The starting design was a 67-residue minibinder with two helices, and it could not be placed with confidence on its target, a tyrosine specific protein phosphatases domain-containing protein from a Deltaproteobacteria bacterium. All structures and outcomes described here were predicted by models, and none was checked by experiment.

Target sequence: MFRCVDLPARIPGRLLLHSMPGRFEAIERVWHQLKRDAVGAIVCLNEKHEIHAKSSKYAEALEAGTVPCSVLPFEIREGGVPEDRDAFWALAKNVANRLQSGEAVLIHCAGGVGRTAMLAVSVLLALGEPMNEAESVVSRAGSIVETMPQIEMLSWCASRNEQFKDSIS

Starting binder: MDPADAIRRELDYYRRQLRRFAKRAKRVLKHGTPEEVAAFRKLVRAARALVEWYEEMLEAEAERRRQ

A model of the two together, with the target as the first chain:
Amino acid sequence: MFRCVDLPARIPGRLLLHSMPGRFEAIERVWHQLKRDAVGAIVCLNEKHEIHAKSSKYAEALEAGTVPCSVLPFEIREGGVPEDRDAFWALAKNVANRLQSGEAVLIHCAGGVGRTAMLAVSVLLALGEPMNEAESVVSRAGSIVETMPQIEMLSWCASRNEQFKDSIS
Amino acid sequence: MDPADAIRRELDYYRRQLRRFAKRAKRVLKHGTPEEVAAFRKLVRAARALVEWYEEMLEAEAERRRQ
């Protein structure tokens, strides 16, 4: 069900990609899979109105607090990029840290493709992977950026990552 | 909405995007800057990958219903 990104062997966690829970399948199948894969956190990239429009069951579960793992919301407009680029990069580093600690993390948007790829590639950059390799492994997991602004956002993250590497050395 | 119908709507959308890209491809590839050509190729690859992915999802849903 979930698409797994091939991480370097040194990374003990799992990075999983999916469409919005309940949009293309019964949401109970997603709950079952979260437990089977021991997913510790979901990064939800959708705006609230989009969730209500595309999966009312997921909207209900989020409001009721019944999603069977932690949910990290970070709202990005469909086809868009984050308004706060530094916060987005901080999110990518947070997910990278969770993966380094052995956590399984699921990233989703509506289709699990454009916005999901933008974050997934940024997570791999934060893990130290070069851009071309990061894009390649995420593409093999079925996700690729969909818009010119999203392509430009990845370039910004790559340049920010070089500053990050310098600051921790 | 029926999951199969939601999948078909997404598939139709990306098939339309591929047709739009095909109409512009010759001009972009011949006259675009290297940066414009590289970006265009990424967008075409994304739309193709999405069509394939939704086609696979639709086939998987059809197979589930036959069982």

Each mutant was built from, and compared with, the best design so far, termed the incumbent. Edits always refer to the binder.

## Mutant 1: E10R/Y14F

The binder with E10R/Y14F was predicted to bind less avidly than the starting design. The edits reversed a charge and removed a hydroxyl on the first helix, but neither design had a reliable pose to explain the decline.

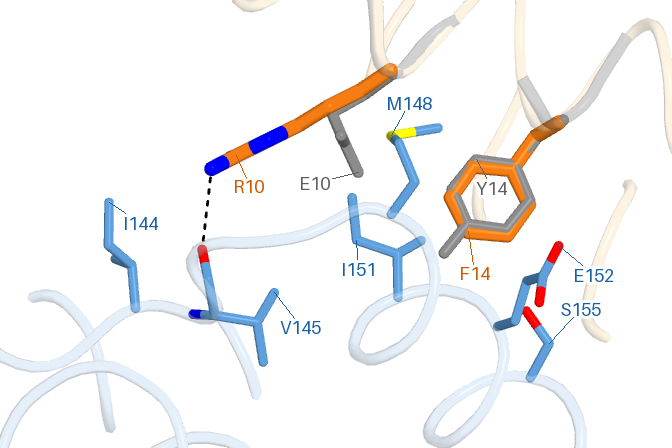
E10R/Y14F near target Ile144 and Met148, with the old binder laid onto the new pose, old side chains gray, new ones orange and target residues blue. Each close-up shows one of several predicted models, with close polar atoms joined by dashes; some don't hold up in repeat predictions, and the text doesn't count them.

## Mutant 2: K42R

The modelled outcome of K42R was essentially no change in binding. Arginine preserved the positive charge at this second-helix position, and the binder's placement remained uncertain.

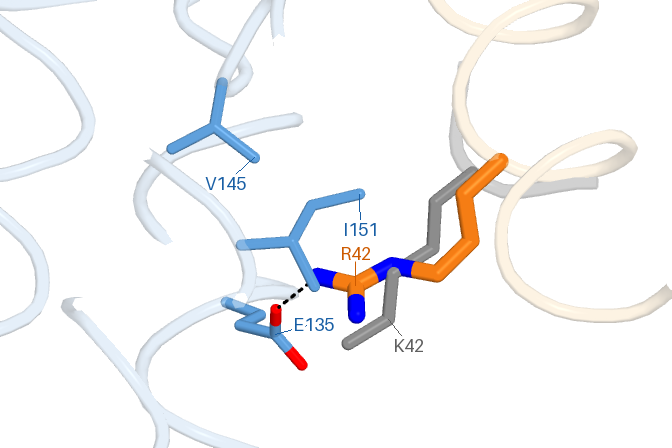
K42R with target Glu135, Val145 and Ile151.

## Mutant 3: K42Y/A46G

Under K42Y/A46G, predicted affinity held about steady. The second helix gained an aromatic ring and a flexible glycine without settling on the target.

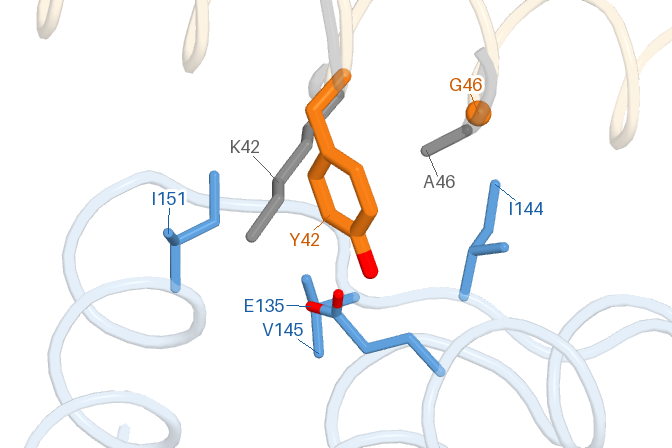
K42Y/A46G with target Glu135, Ile144 and Ile151.

## Mutant 4: I7R/A39I

I7R/A39I amounted to a downgrade in computed binding. Position 7 exchanged a hydrophobic side chain for a charged one and position 39 grew bulkier, but no dependable contacts showed which mattered.

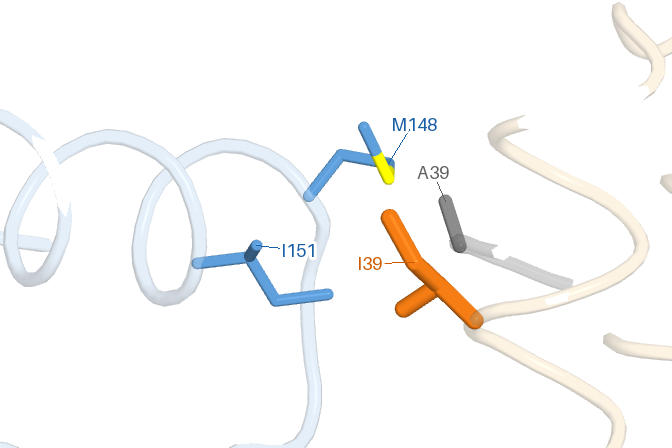
A39I with target Met148 and Ile151.

## Mutant 5: Y14H/L50F/W53E

The binder with Y14H/L50F/W53E was expected to bind less avidly than the incumbent. The edits redistributed aromatic bulk and added a negative charge. With the pose unresolved, the cause was unclear.

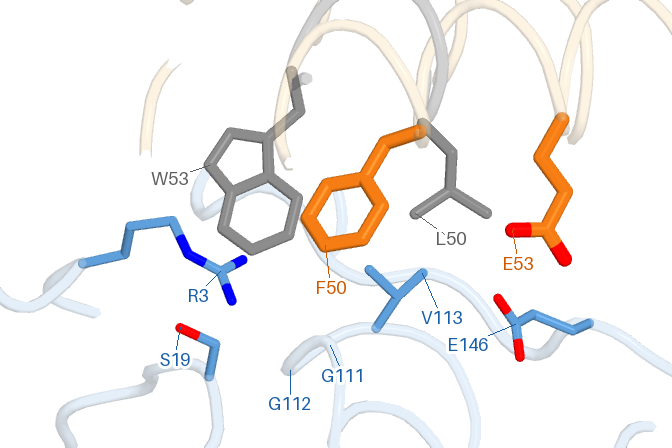
L50F/W53E with target Arg3, Val113 and Glu146.

## Mutant 6: L43M/A46M

The outcome of L43M/A46M was a loss in predicted binding. Two flexible methionines on the second helix produced no well-defined interface, and the starting design remained the incumbent.

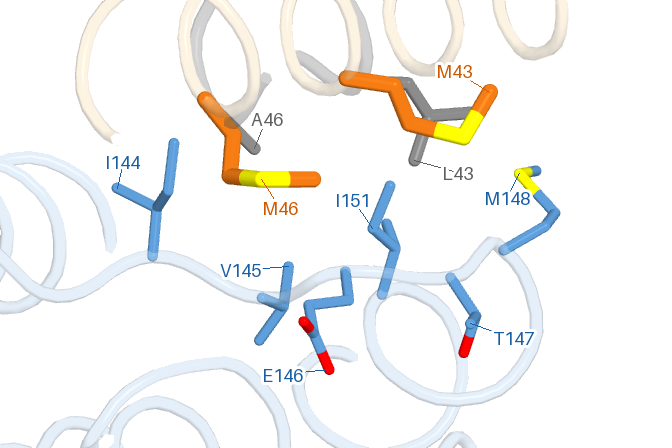
L43M/A46M with target Ile144, Met148 and Ile151.

## Mutant 7: W53R

Under W53R, predicted affinity went up, and a credible pose emerged. Binder Arg53 hydrogen-bonded to the backbone of target Gly111 and Gly142, despite the like charge of target Arg3 nearby. Arginine offers several hydrogen-bond donors on a long side chain, which probably let it bridge the two loops. This mutant became the incumbent.

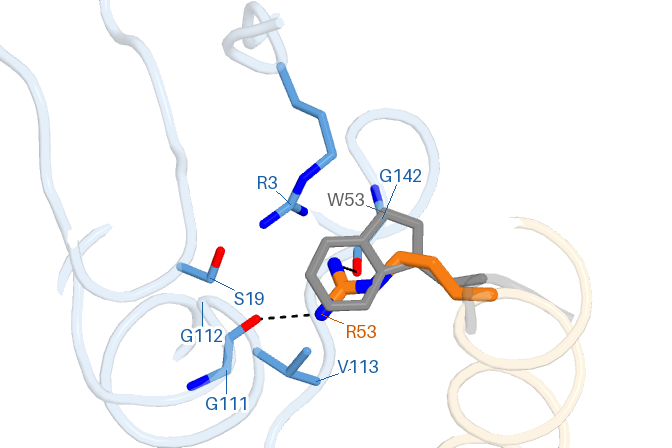
W53R with target Arg3, Gly111 and Gly142.

## Mutant 8: I7Y/L43R

I7Y/L43R was a severe downgrade to modelled binding, and the pose became uncertain again. Binder Ile7 had rested against target Phe24, and binder Leu43 against target Glu146, Thr147, Met148 and Ile151. Tyrosine may have crowded the first site, or arginine may have suited the partly hydrophobic second site poorly.

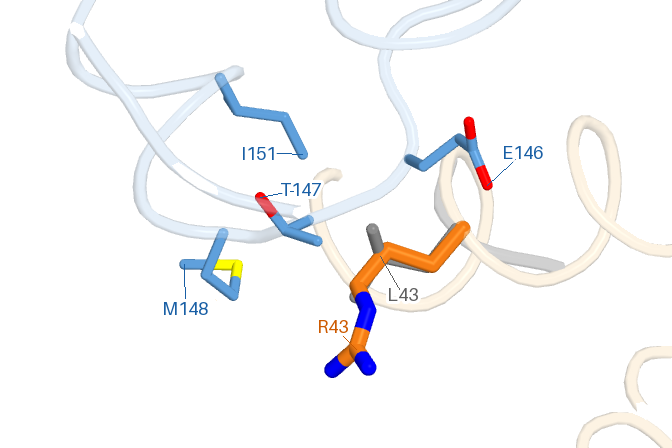
L43R laid onto the earlier pose, with target Glu146, Met148 and Ile151.

## Mutant 9: L43Y/A47H

The binder with L43Y/A47H was predicted to bind far more avidly than the incumbent. In place of leucine's contacts, binder Tyr43 lay against target Ile144 and hydrogen-bonded to the backbone of target Val145. Binder His47, like the alanine before it, made no consistent contact.

Elsewhere, binder Arg53 gained packing against target Arg3 but lost its bond to target Gly111, while binder Ala39 and Lys42 left target Met148 and Ile151, respectively. Tyrosine's ring and hydroxyl plausibly suited a loop offering both hydrophobic surface and exposed backbone, although neither edit was tested alone. Both were carried forward.

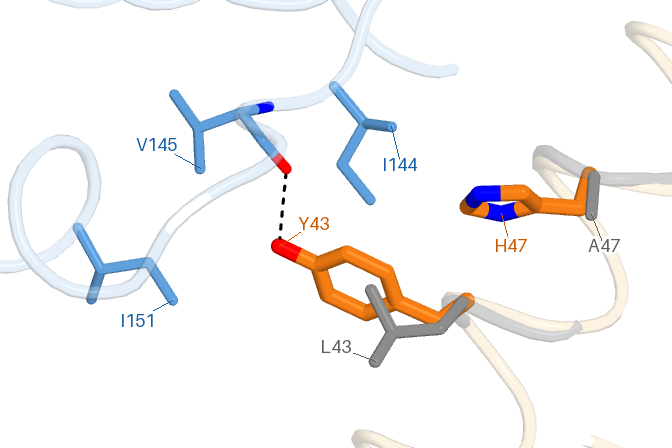
L43Y/A47H with target Ile144 and Val145, the old binder laid onto the new pose.

## Mutant 10: P3I/L50V

P3I/L50V brought no appreciable change in predicted binding. Binder position 3 still met target Phe24 and Glu25, and position 50 still met target Val113. Binder Tyr14 gained packing with target Val113 and Glu146, as did binder His47 with target Ile144. These additions gave no net advantage, and the incumbent stood.

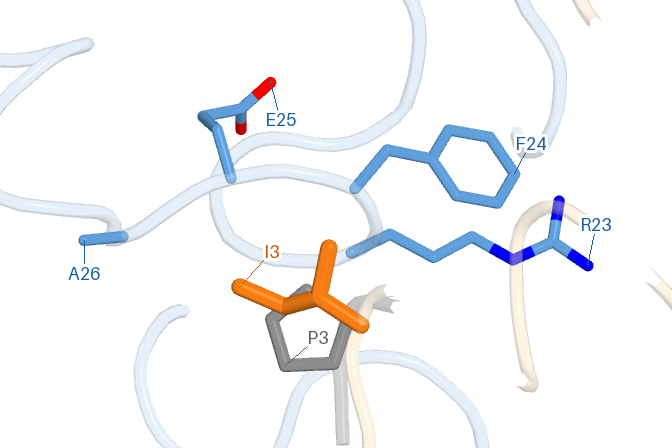
P3I with target Phe24 and Glu25.

## Mutant 11: I7V/L50F

Under I7V/L50F, computed affinity fell sharply. The edited positions kept their respective target partners, Phe24 and Val113, but binder Glu10, Ala46 and Arg53 lost packing against target Arg23, Ile144 and Arg3, respectively. A shorter side chain on one helix and a larger one on the other may have disturbed the overall fit.

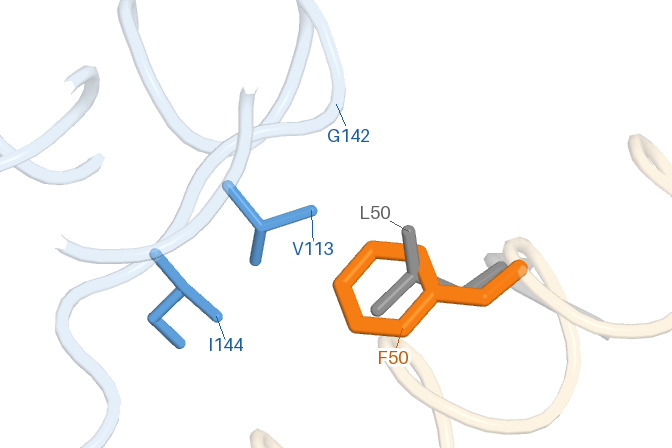
L50F with target Val113, Gly142 and Ile144.

## Mutant 12: L50A/R53Q

L50A/R53Q was a large downgrade to expected binding and left no reliable pose. Alanine removed most of the side chain that had met target Val113. Glutamine, shorter and neutral, replaced the arginine that had reached target Arg3 and Gly142. Either change could have been responsible.

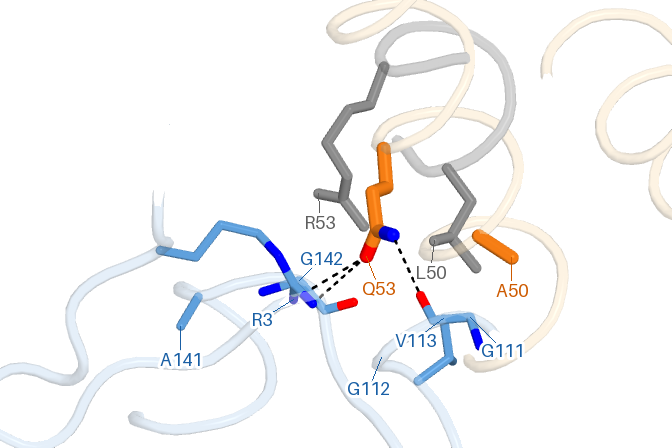
L50A/R53Q with target Arg3, Val113 and Gly142.

## Mutant 13: P3I/Y54F

The binder with P3I/Y54F was expected to bind more avidly, and it became the incumbent. Both positions stayed against target Phe24, and position 3 also kept target Glu25, while binder Glu10 lost packing with target Arg23. More hydrophobic surroundings may have suited the target's ring, though no new contact explained the gain. P3I had previously appeared in a neutral pair, but never alone.

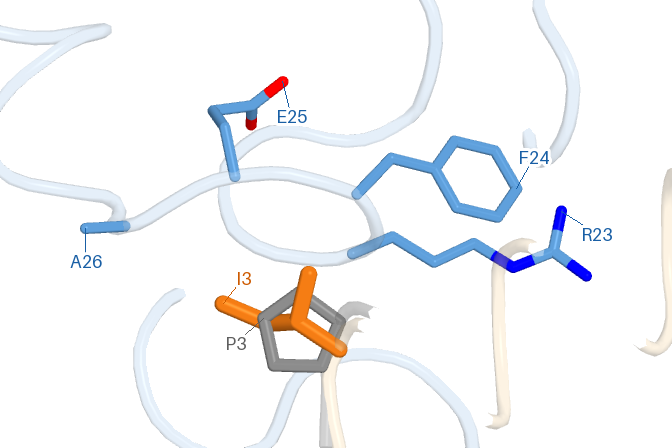
P3I with target Arg23, Phe24 and Glu25.

## Mutant 14: E10R

The outcome of E10R was a heavy loss in predicted binding, with no trustworthy pose remaining. Binder Glu10 had formed a salt bridge with target Arg23 and leaned on target Phe24. Reversing its charge probably turned attraction into repulsion.

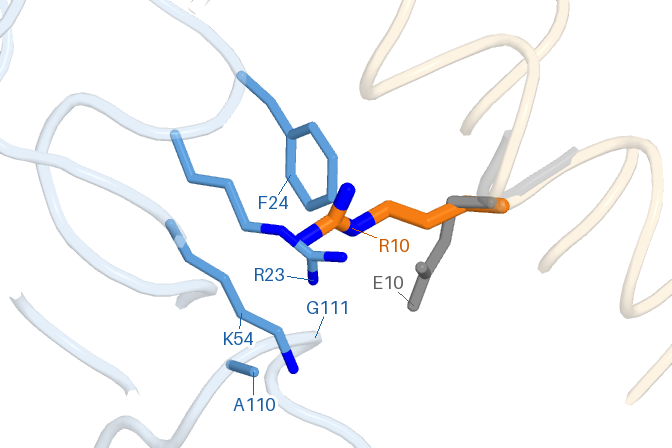
E10R laid onto the earlier pose, with target Arg23 and Phe24.

## Mutant 15: I3N/Y14H

Under I3N/Y14H, modelled affinity dropped steeply and the binder's placement became uncertain. Binder Ile3 had contacted target Phe24 and Glu25, and binder Tyr14 had hydrogen-bonded to target Glu146. Polar asparagine may have been a poor partner for the ring, or histidine may have missed the carboxylate.

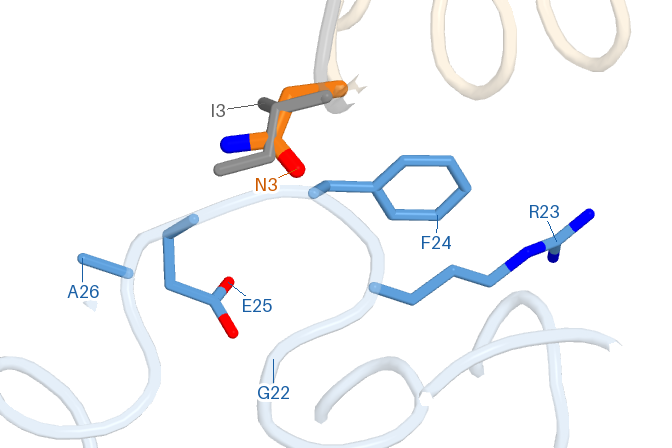
I3N with target Phe24 and Glu25.

## Mutant 16: R9E/Y14Q/Q17V

R9E/Y14Q/Q17V was an upgrade to predicted binding and was carried forward. Binder Gln14 preserved the hydrogen bond to target Glu146 and added packing against target Val113. Two previously unengaged binder positions joined in: Val17 met target Glu146, and Glu9 grazed target Arg23.

Binder Glu10 gained packing with target Arg23 and Gly111 but approached the like-charged target Glu146, and binder Tyr43 lost its backbone bond to target Val145. Closer packing and a more complementary charge at position 9 may have outweighed these costs, though the three contributions could not be separated.

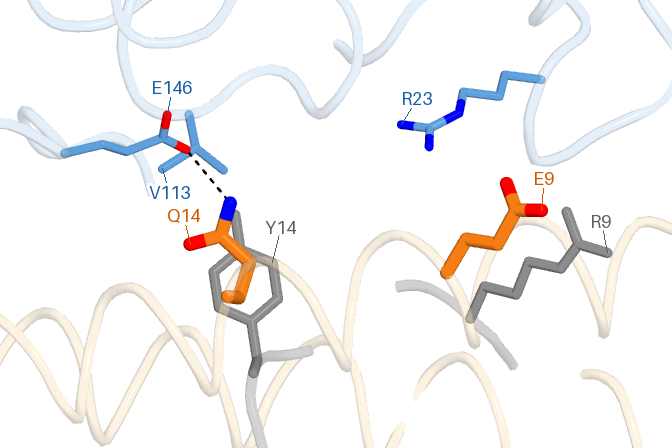
R9E/Y14Q with target Arg23, Val113 and Glu146.

## Mutant 17: R20N/R24L/V37T

The binder with R20N/R24L/V37T was predicted to bind about as avidly as the incumbent, which was retained. Binder positions 20 and 37 had no persistent contacts before or after. Binder Leu24 met target Met148 as arginine had, suggesting that this contact needed no charge.

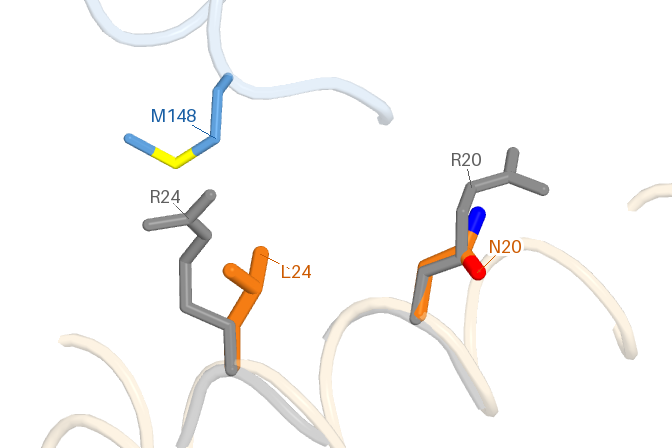
R20N/R24L with target Met148.

## Mutant 18: R27K/K42R

R27K/K42R left computed binding essentially unchanged and was not adopted. Both exchanges conserved charge. Binder position 27 still lacked a stable partner, and position 42, previously unengaged, only brushed target Asn132.

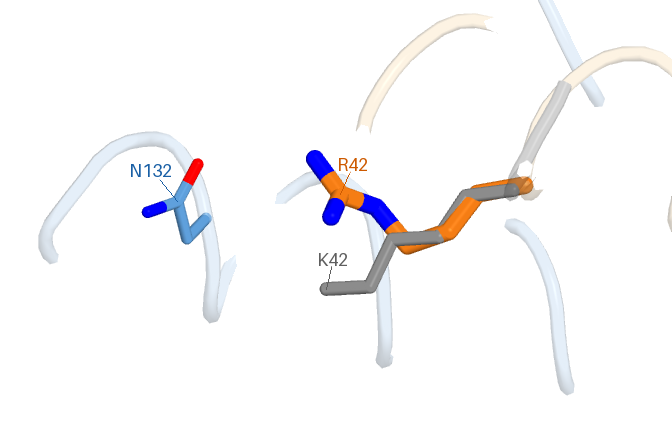
K42R with target Asn132.

## The resulting design

The best design was mutant 16, which carried P3I/R9E/Y14Q/Q17V/L43Y/A47H/W53R/Y54F. It had a confidently modelled interface and was predicted to bind far better than the start.

Final binder: MDIADAIREELDYQRRVLRRFAKRAKRVLKHGTPEEVAAFRKYVRAHRALVERFEEMLEAEAERRRQ

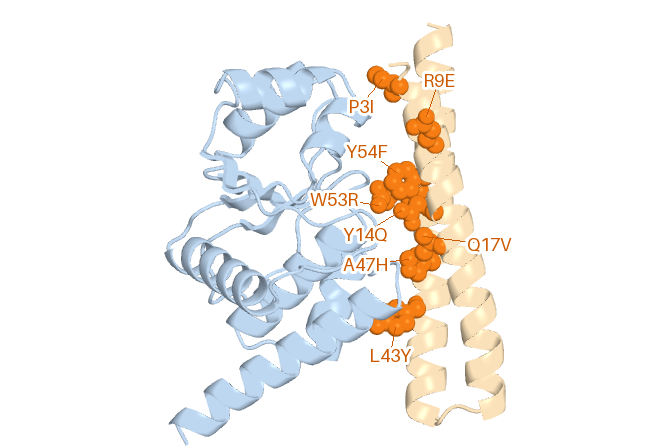
The final complex, with the target pale blue, the binder pale orange and side chains differing from the start as orange spheres.

## What the predictions favored

The predictions favored a hydrophobic cluster around target Phe24, supplied by binder Ile3, Ala6, Ile7, Phe54 and Met57, beside an acidic residue at binder position 10 to pair with target Arg23. They also favored arginine at binder position 53, bonded to the backbone of target Gly142, and a medium-sized aliphatic residue at position 50 against target Val113.

Along the target's Ile144 to Glu146 stretch, the preferred side chains combined packing with hydrogen bonding. In the final model, binder Tyr13 and Gln14 bonded to target Glu146. Binder Tyr43 and His47 both lay against target Ile144, bonding respectively to target Glu135 and the backbone of target Val145. Binder Phe21 and Phe40 extended the interface over target Ile151 and Met148.

The clearest change to avoid was arginine at binder position 10. The predictions also disfavored combinations that replaced binder Ile7, or placed asparagine at 3, histidine at 14, arginine or methionine at 43, alanine or phenylalanine at 50, or glutamate or glutamine at 53, although none of these edits was tested alone.